The target was a bacterial VOC domain-containing protein.

Target sequence: MKLNGKLDYLELPATGGTLDSVKSFYSAAFSWSFTDYGPTYSAFAEGLDGGFQADAGEAPAKPLPVLYCENLEETLDAVESAGGTIVKPIFAFPGGRRFHFTDPAGNELAVWGY

Starting nanobody, numbered sequentially along the chain: QVQLQESGGGTVQPGGSLKLSCSAAPESGYIINAMGWFRQAPGQEREFVAGIRLDDGRTYYADSVKGRFTISRDNAMNAVYLQMNSVKAEDTAVYYCAALVLPPGYSGGGGAEYWGQGTQVTVSS

A model of the two together, with the target as the first chain:
Amino acid sequence: MKLNGKLDYLELPATGGTLDSVKSFYSAAFSWSFTDYGPTYSAFAEGLDGGFQADAGEAPAKPLPVLYCENLEETLDAVESAGGTIVKPIFAFPGGRRFHFTDPAGNELAVWGY
Amino acid sequence: QVQLQESGGGTVQPGGSLKLSCSAAPESGYIINAMGWFRQAPGQEREFVAGIRLDDGRTYYADSVKGRFTISRDNAMNAVYLQMNSVKAEDTAVYYCAALVLPPGYSGGGGAEYWGQGTQVTVSS
């Protein structure tokens, strides 16, 4: 169940040929299981849904927490009003829409919805 | 990888109808979670048109096409269709099919995106 304003997904970078290494690491240290979606994306559901993105053009620079929201435009306005900075305005992808922001401490997060 | 192929583009008169098709050919083990249509007119940024989630069938549309365009899917195949009705000159663009590969039931903003080559739609009298 997706909850408005809550963490929904964690996207992690695995560029530079590191995808197999991180999969082995989390499997060995934490017994994680993975599902591969192409040669550059590996998903997990280990308390929070997430994935490792190995495509250099798509991967975040740092771990990217993703929130869910019911109204993306209202949430974007709320983020700006609260002192956040929009670093990627609302864009659509095949499964929905999302935007990226930095909080006042400089952490980058995303918010997604329909 | 996932190969996408659009078809059905062409010339249509204003107020007319056209149906676009997109078939996906994923390599073994790849599951497509969502598909959609985007379009790009000359001198414009690519814009979202319509999307459909293949896990639950939920659809969503850009405001500019609501009530005129309908996205649908073939339950047996990784294929989607865009029924374009009451077309306008502003609908003239290259239409791109896109797919998101993500586990069934996932709703997060991540995943692997794949894009087609595009098919031209021209609305002219």

All structures and effects reported here came from computational prediction, and none was measured.

## Variant 1: position 100

There was reason to expect that glycine in place of the binder's Leu100 would leave binding about the same. This CDR3 leucine had rested against the target's Phe93 and Pro94, whereas glycine only grazed Pro94. The pose shifted, and new hydrogen bonds to the target's Gly38 and Tyr114 may have offset the losses. The starting design remained the parent.

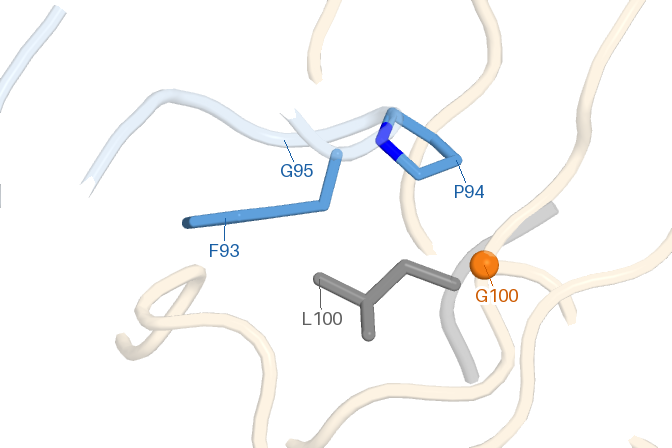
Glycine in place of Leu100 near the target's Phe93 and Pro94, with the old side chain gray, the new residue orange and the target's residues blue. Dashes in these pictures mark polar contacts in a single prediction; the text counts only contacts that most of the models share.

## Variant 2: position 103

One change was made to the binder: isoleucine in place of Pro103. The predicted outcome was a decline in binding. Proline had packed against the target's Tyr37 and Ala43, and the variant had no reliable pose. The ring's restraint on the CDR3 backbone may have mattered as much as its nonpolar surface.

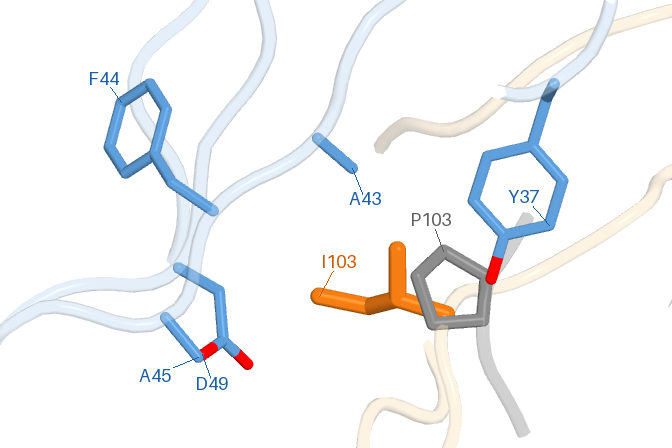
Isoleucine in place of Pro103, with the target's Tyr37 and Ala43.

## Variant 3: positions 36, 103 and 114

Serine in place of Gly36, glutamine in place of Pro103 and glutamate in place of the binder's Tyr114 were tested together, and predicted binding worsened. Gly36 had made no consistent contact, and Tyr114 had only brushed the target's Tyr37 and Gly38. The model could not place this variant with confidence. Losing Pro103 was a plausible cause, though not an isolated one.

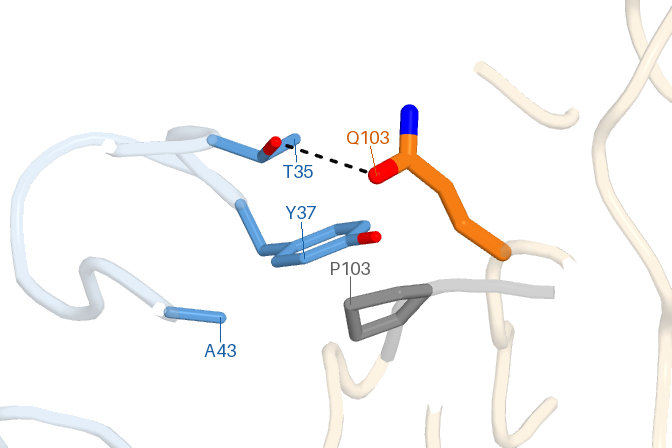
Glutamine in place of Pro103, with the target's Thr35, Tyr37 and Ala43.

## Variant 4: positions 60 and 103

Against the parent, glutamine in place of Tyr60 with leucine in place of Pro103 lost on predicted binding. Tyr60, in CDR2, had hydrogen-bonded to the backbone of the target's Pro94, Gly95 and Gly96 and lain against both glycines. No dependable pose emerged. Either substitution could have been responsible, although every replacement of Pro103 had now accompanied a decline.

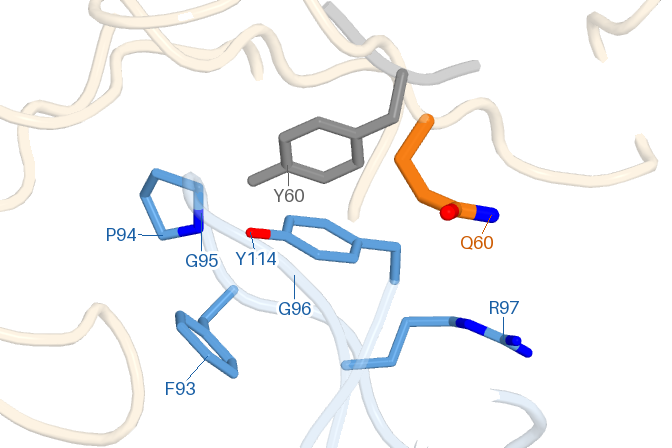
Glutamine in place of Tyr60, with the target's Pro94, Gly95 and Gly96.

## Variant 5: positions 100 and 108

Tyrosine in place of Leu100 and leucine in place of Gly108 were expected to make binding weaker. Leu100 had contacted the target's Phe93 and Pro94, while Gly108 had skimmed its Asp8, Tyr9, Phe93 and Trp112. Both substitutions added bulk to CDR3, but the pose was too uncertain to show whether either caused crowding.

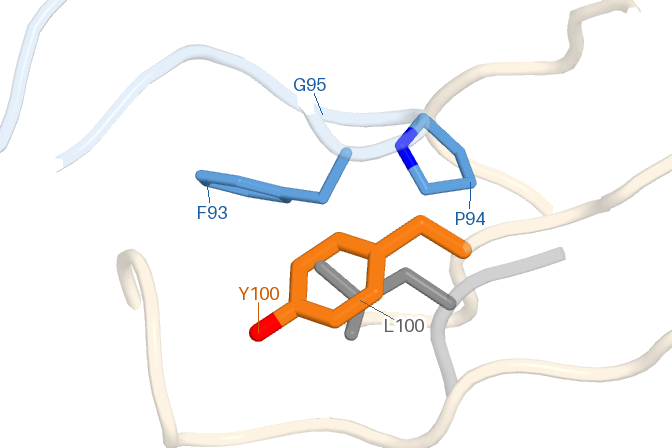
Tyrosine in place of Leu100, with the target's Phe93, Pro94 and Gly95.

## Variant 6: position 107

The binder received asparagine in place of Ser107, and the computed result was a decline in binding. Serine had hydrogen-bonded to the target's Lys2 and packed against Lys2 and Trp112. Asparagine can also form hydrogen bonds, yet it yielded no trustworthy pose, suggesting that polarity alone did not satisfy this site.

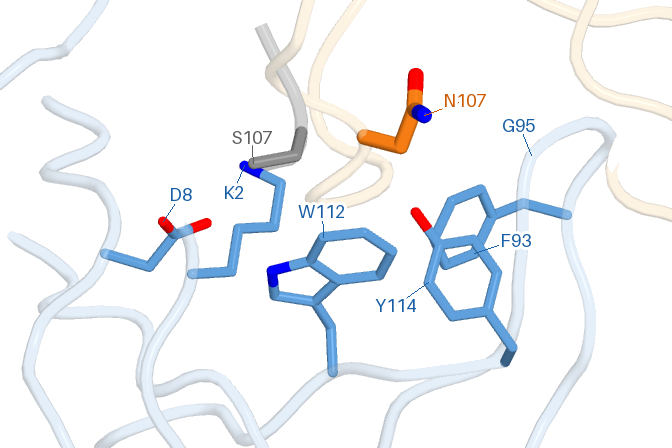
Asparagine in place of Ser107, with the target's Lys2 and Trp112.

## Variant 7: positions 58, 102 and 107

With phenylalanine in place of Arg58, isoleucine in place of Leu102 and alanine in place of Ser107, modelled binding worsened. Arg58 had leaned on the target's Tyr114, and Leu102 had lightly touched its Tyr9, Tyr37 and Tyr41. Alanine lacked the hydroxyl with which serine could bond to the target's Lys2. With the pose unresolved, the contacts did not identify a cause.

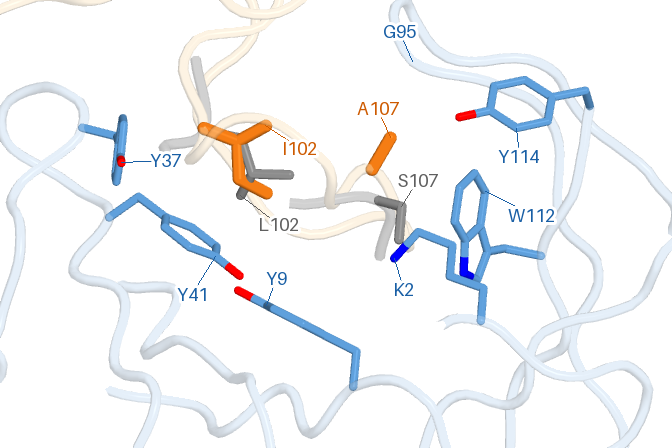
Alanine in place of Ser107 and isoleucine in place of Leu102, with the target's Lys2, Tyr37 and Trp112.

## Variant 8: positions 107 and 108

Compared with the parent, proline in place of Ser107 with phenylalanine in place of Gly108 was predicted to lose on binding. The pair put two rings where small residues had sat beside the target's Trp112. No convincing pose was found, and the effects of the two could not be separated. The parent was still the starting design.

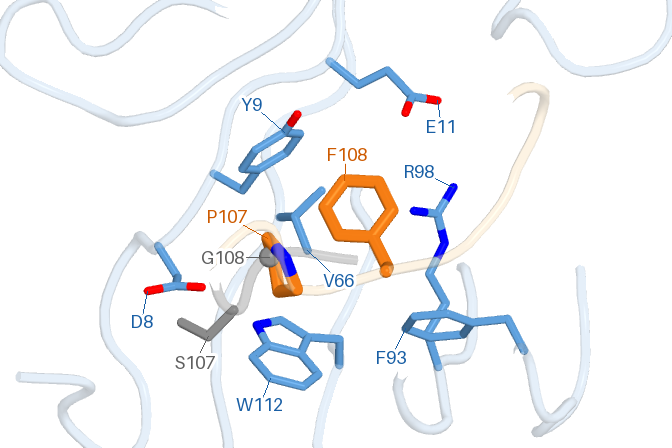
Phenylalanine in place of Gly108 and proline in place of Ser107, laid onto the parent's pose near the target's Tyr9, Val66 and Trp112.

## Variant 9: positions 31 and 102

There was reason to expect that alanine in place of Ile31 and glycine in place of Leu102 would make binding stronger. Both original side chains had only grazed the target's Tyr37, with Leu102 also brushing Tyr9 and Tyr41. Ala31 made no steady contact, and Gly102 just reached Tyr37.

The gains appeared nearby in CDR3: Pro103 packed against the target's Tyr9, the Gly105 backbone hydrogen-bonded to its Lys2, and Tyr106 bonded to its Glu11 while leaving Phe44 and Asp49. Trimming little-used side chains may have let the loop resettle, though neither substitution was tested alone. This variant became the parent.

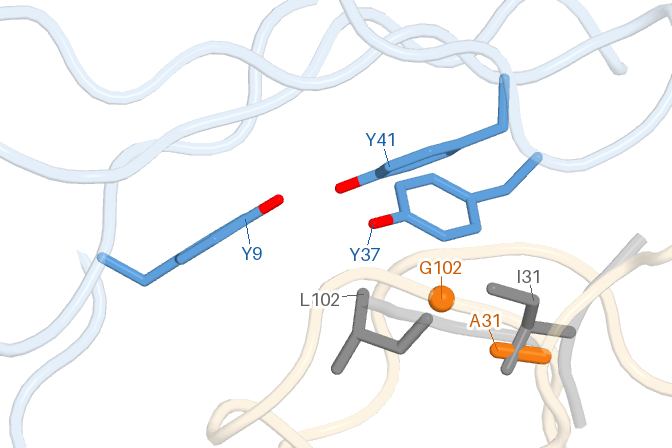
Glycine in place of Leu102 and alanine in place of Ile31, with the target's Tyr9, Tyr37 and Tyr41.

## Variant 10: position 107

A single change was made: proline in place of Ser107. The predicted outcome was a large improvement in binding. In the current parent, serine had hydrogen-bonded to the target's Gly95 backbone and contacted Gly95 and Trp112. Proline instead nestled against Tyr9, Val66 and Trp112, a hydrophobic patch that seemed to suit its compact, rigid ring.

CDR1 also engaged, with the binder's Gly29, Tyr30 and Ala31 meeting the target's Gly38, Pro39 and Tyr37, respectively, although hydrogen bonds to the target's Glu11 and Tyr114 were lost. The decline in variant 8 therefore probably reflected Phe108 or the earlier parent. Pro107 was carried forward.

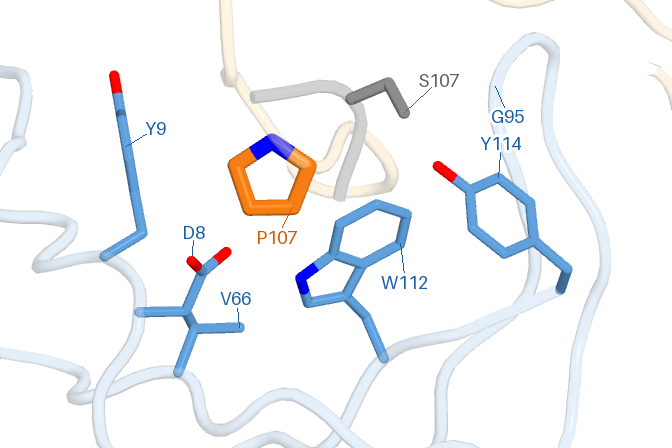
Proline in place of Ser107, with the target's Tyr9, Val66 and Trp112.

## Variant 11: positions 102, 107 and 108

Valine in place of Gly102, methionine in place of Pro107 and asparagine in place of Gly108 were combined, and predicted binding worsened sharply. The variant had no reliable pose. It gave up the proline on the hydrophobic patch and altered two glycines, including Gly108, whose backbone had bonded to the target's Arg98. Any of these could have disturbed the loop.

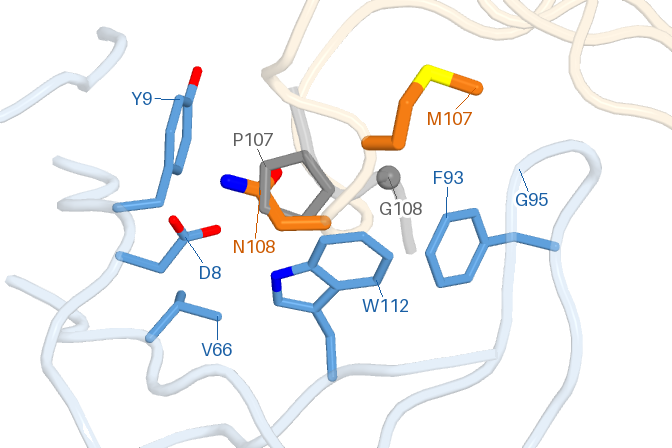
Methionine in place of Pro107 and asparagine in place of Gly108, with the target's Tyr9, Val66 and Trp112.

## Variant 12: positions 31 and 107

Against the parent, tryptophan in place of Ala31 with alanine in place of Pro107 lost heavily on computed binding. Tryptophan contacted the target's Tyr37, as alanine had. Ala107 kept the target's Trp112 but missed Tyr9 and Val66, and the binder's Gly109 lost its backbone bond to the target's Arg98. The contacts pointed toward position 107 without isolating it.

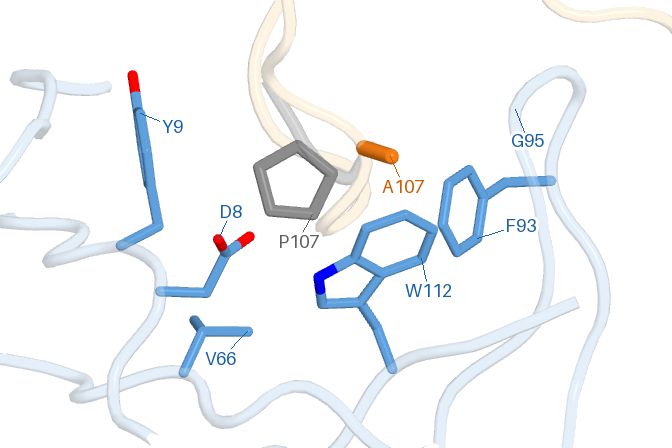
Alanine in place of Pro107, with the target's Tyr9, Val66 and Trp112.

## Variant 13: position 107

Leucine in place of Pro107 was expected to make binding much weaker. Leucine lay against the target's Gly95 and Trp112, away from Tyr9 and Val66, and the CDR1 contacts gained with proline disappeared. The binder's Pro103 and Tyr106 picked up Tyr9 and Val66, apparently without compensating. Hydrophobicity alone did not seem sufficient.

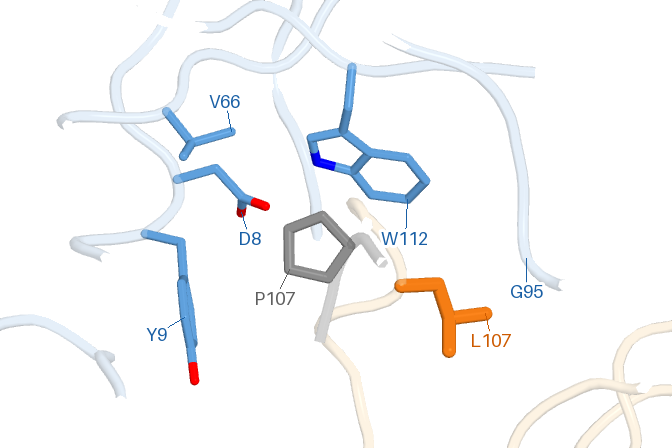
Leucine in place of Pro107, with the target's Val66, Gly95 and Trp112.

## Variant 14: position 107

The binder was given tryptophan in place of Pro107, and the modelled outcome was a steep decline in binding. Like leucine, tryptophan contacted the target's Gly95 and Trp112 but left Tyr9 and Val66, and the same CDR1 contacts were lost. Since smaller and larger residues had both missed that patch, proline's shape and backbone restraint probably mattered more than size.

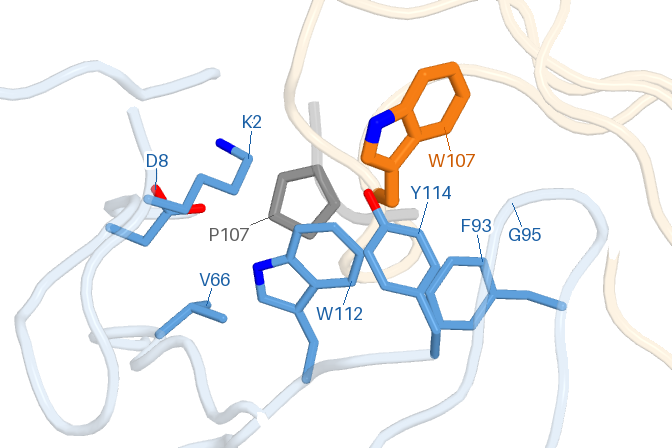
Tryptophan in place of Pro107, with the target's Val66, Gly95 and Trp112.

## Variant 15: positions 34, 108 and 113

With valine in place of Ala34, alanine in place of Gly108 and arginine in place of Glu113, predicted binding worsened greatly. Locally, each gained contacts. Val34 packed against the target's Pro94 and Gly95, which alanine had only brushed. Ala108 kept the backbone bond to Arg98 and added Gly96, Arg97 and Trp112. Arg113 traded Pro94 for Phe93 and a salt bridge to Glu58.

However, the pose shifted, and the binder's Gly29, Ala31 and Arg53 lost their links to the target's Gly38, Tyr37 and Gly95 backbone. Those losses may have outweighed the gains. Variant 10 remained the parent.

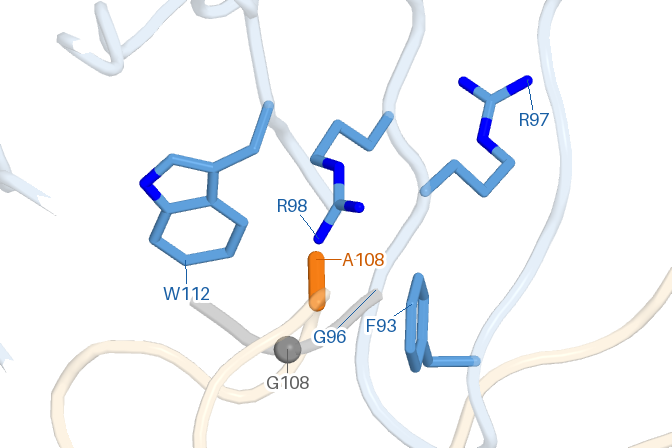
Alanine in place of Gly108, with the target's Gly96, Arg97, Arg98 and Trp112.

## Variant 16: positions 60, 108 and 111

Against the parent, histidine in place of Tyr60, leucine in place of Gly108 and proline in place of Gly111 won on predicted binding. Tyr60 had hydrogen-bonded to the backbone of the target's Gly95 and Gly96. The smaller histidine bonded to that of Phe93 and Gly96 and packed along Pro94 to Gly96. Gly108 had offered only a backbone bond to the target's Arg98, whereas leucine packed against Tyr9, Glu11, Leu64, Val66 and Arg98. Position 111 stayed peripheral.

The binder's Ile52 also gained a backbone hydrogen bond with the target's Pro94, while framework Phe38 left the target's Ala92 and Phe93. Leucine plausibly extended the hydrophobic packing beside Pro107, but no substitution could be credited alone, and Leu108 had accompanied a decline in variant 5. All three were kept.

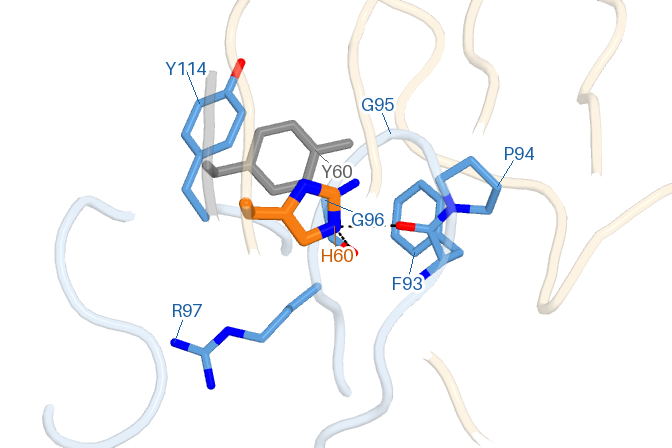
Histidine in place of Tyr60, with the target's Phe93, Pro94, Gly95 and Gly96.

## Overall design

Variant 16 was the best design, with a confidently modelled interface and predicted binding far above that of the start. It carried Ala31, His60, Gly102, Pro107, Leu108 and Pro111.

Final sequence: QVQLQESGGGTVQPGGSLKLSCSAAPESGYAINAMGWFRQAPGQEREFVAGIRLDDGRTHYADSVKGRFTISRDNAMNAVYLQMNSVKAEDTAVYYCAALVGPPGYPLGGPAEYWGQGTQVTVSS

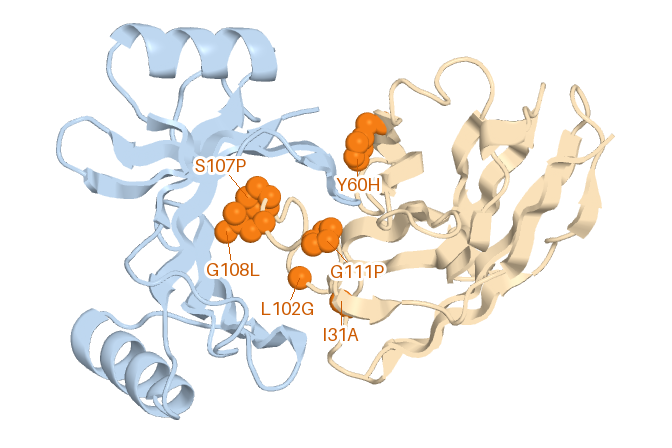
The whole final complex, with the target pale blue, the binder pale orange and side chains that differ from the start as orange spheres.

## What the predictions favored

On the target's strands, the predictions favored nonpolar CDR3 side chains against Tyr9, Leu64, Val66 and Trp112. Proline at binder position 107 had the clearest support, with leucine at 108 favored in combination. The binder's Tyr106 hydrogen-bonded to the target's Glu11, and its neighboring backbone bonded to Arg98.

At the target's Tyr37 and Ala43, the models favored keeping Pro103, with small residues at binder positions 31 and 102 and the Gly29 backbone paired with the target's Gly38. The target's stretch from Ala92 to Gly96 suited nonpolar packing from Phe38 and Phe48, along with backbone hydrogen bonds from CDR2, including a polar ring at position 60.

The predictions argued against replacing Pro103 or Pro107, and against adding local contacts, even a salt bridge, at the expense of CDR1's hold on the target's Tyr37 and Gly38.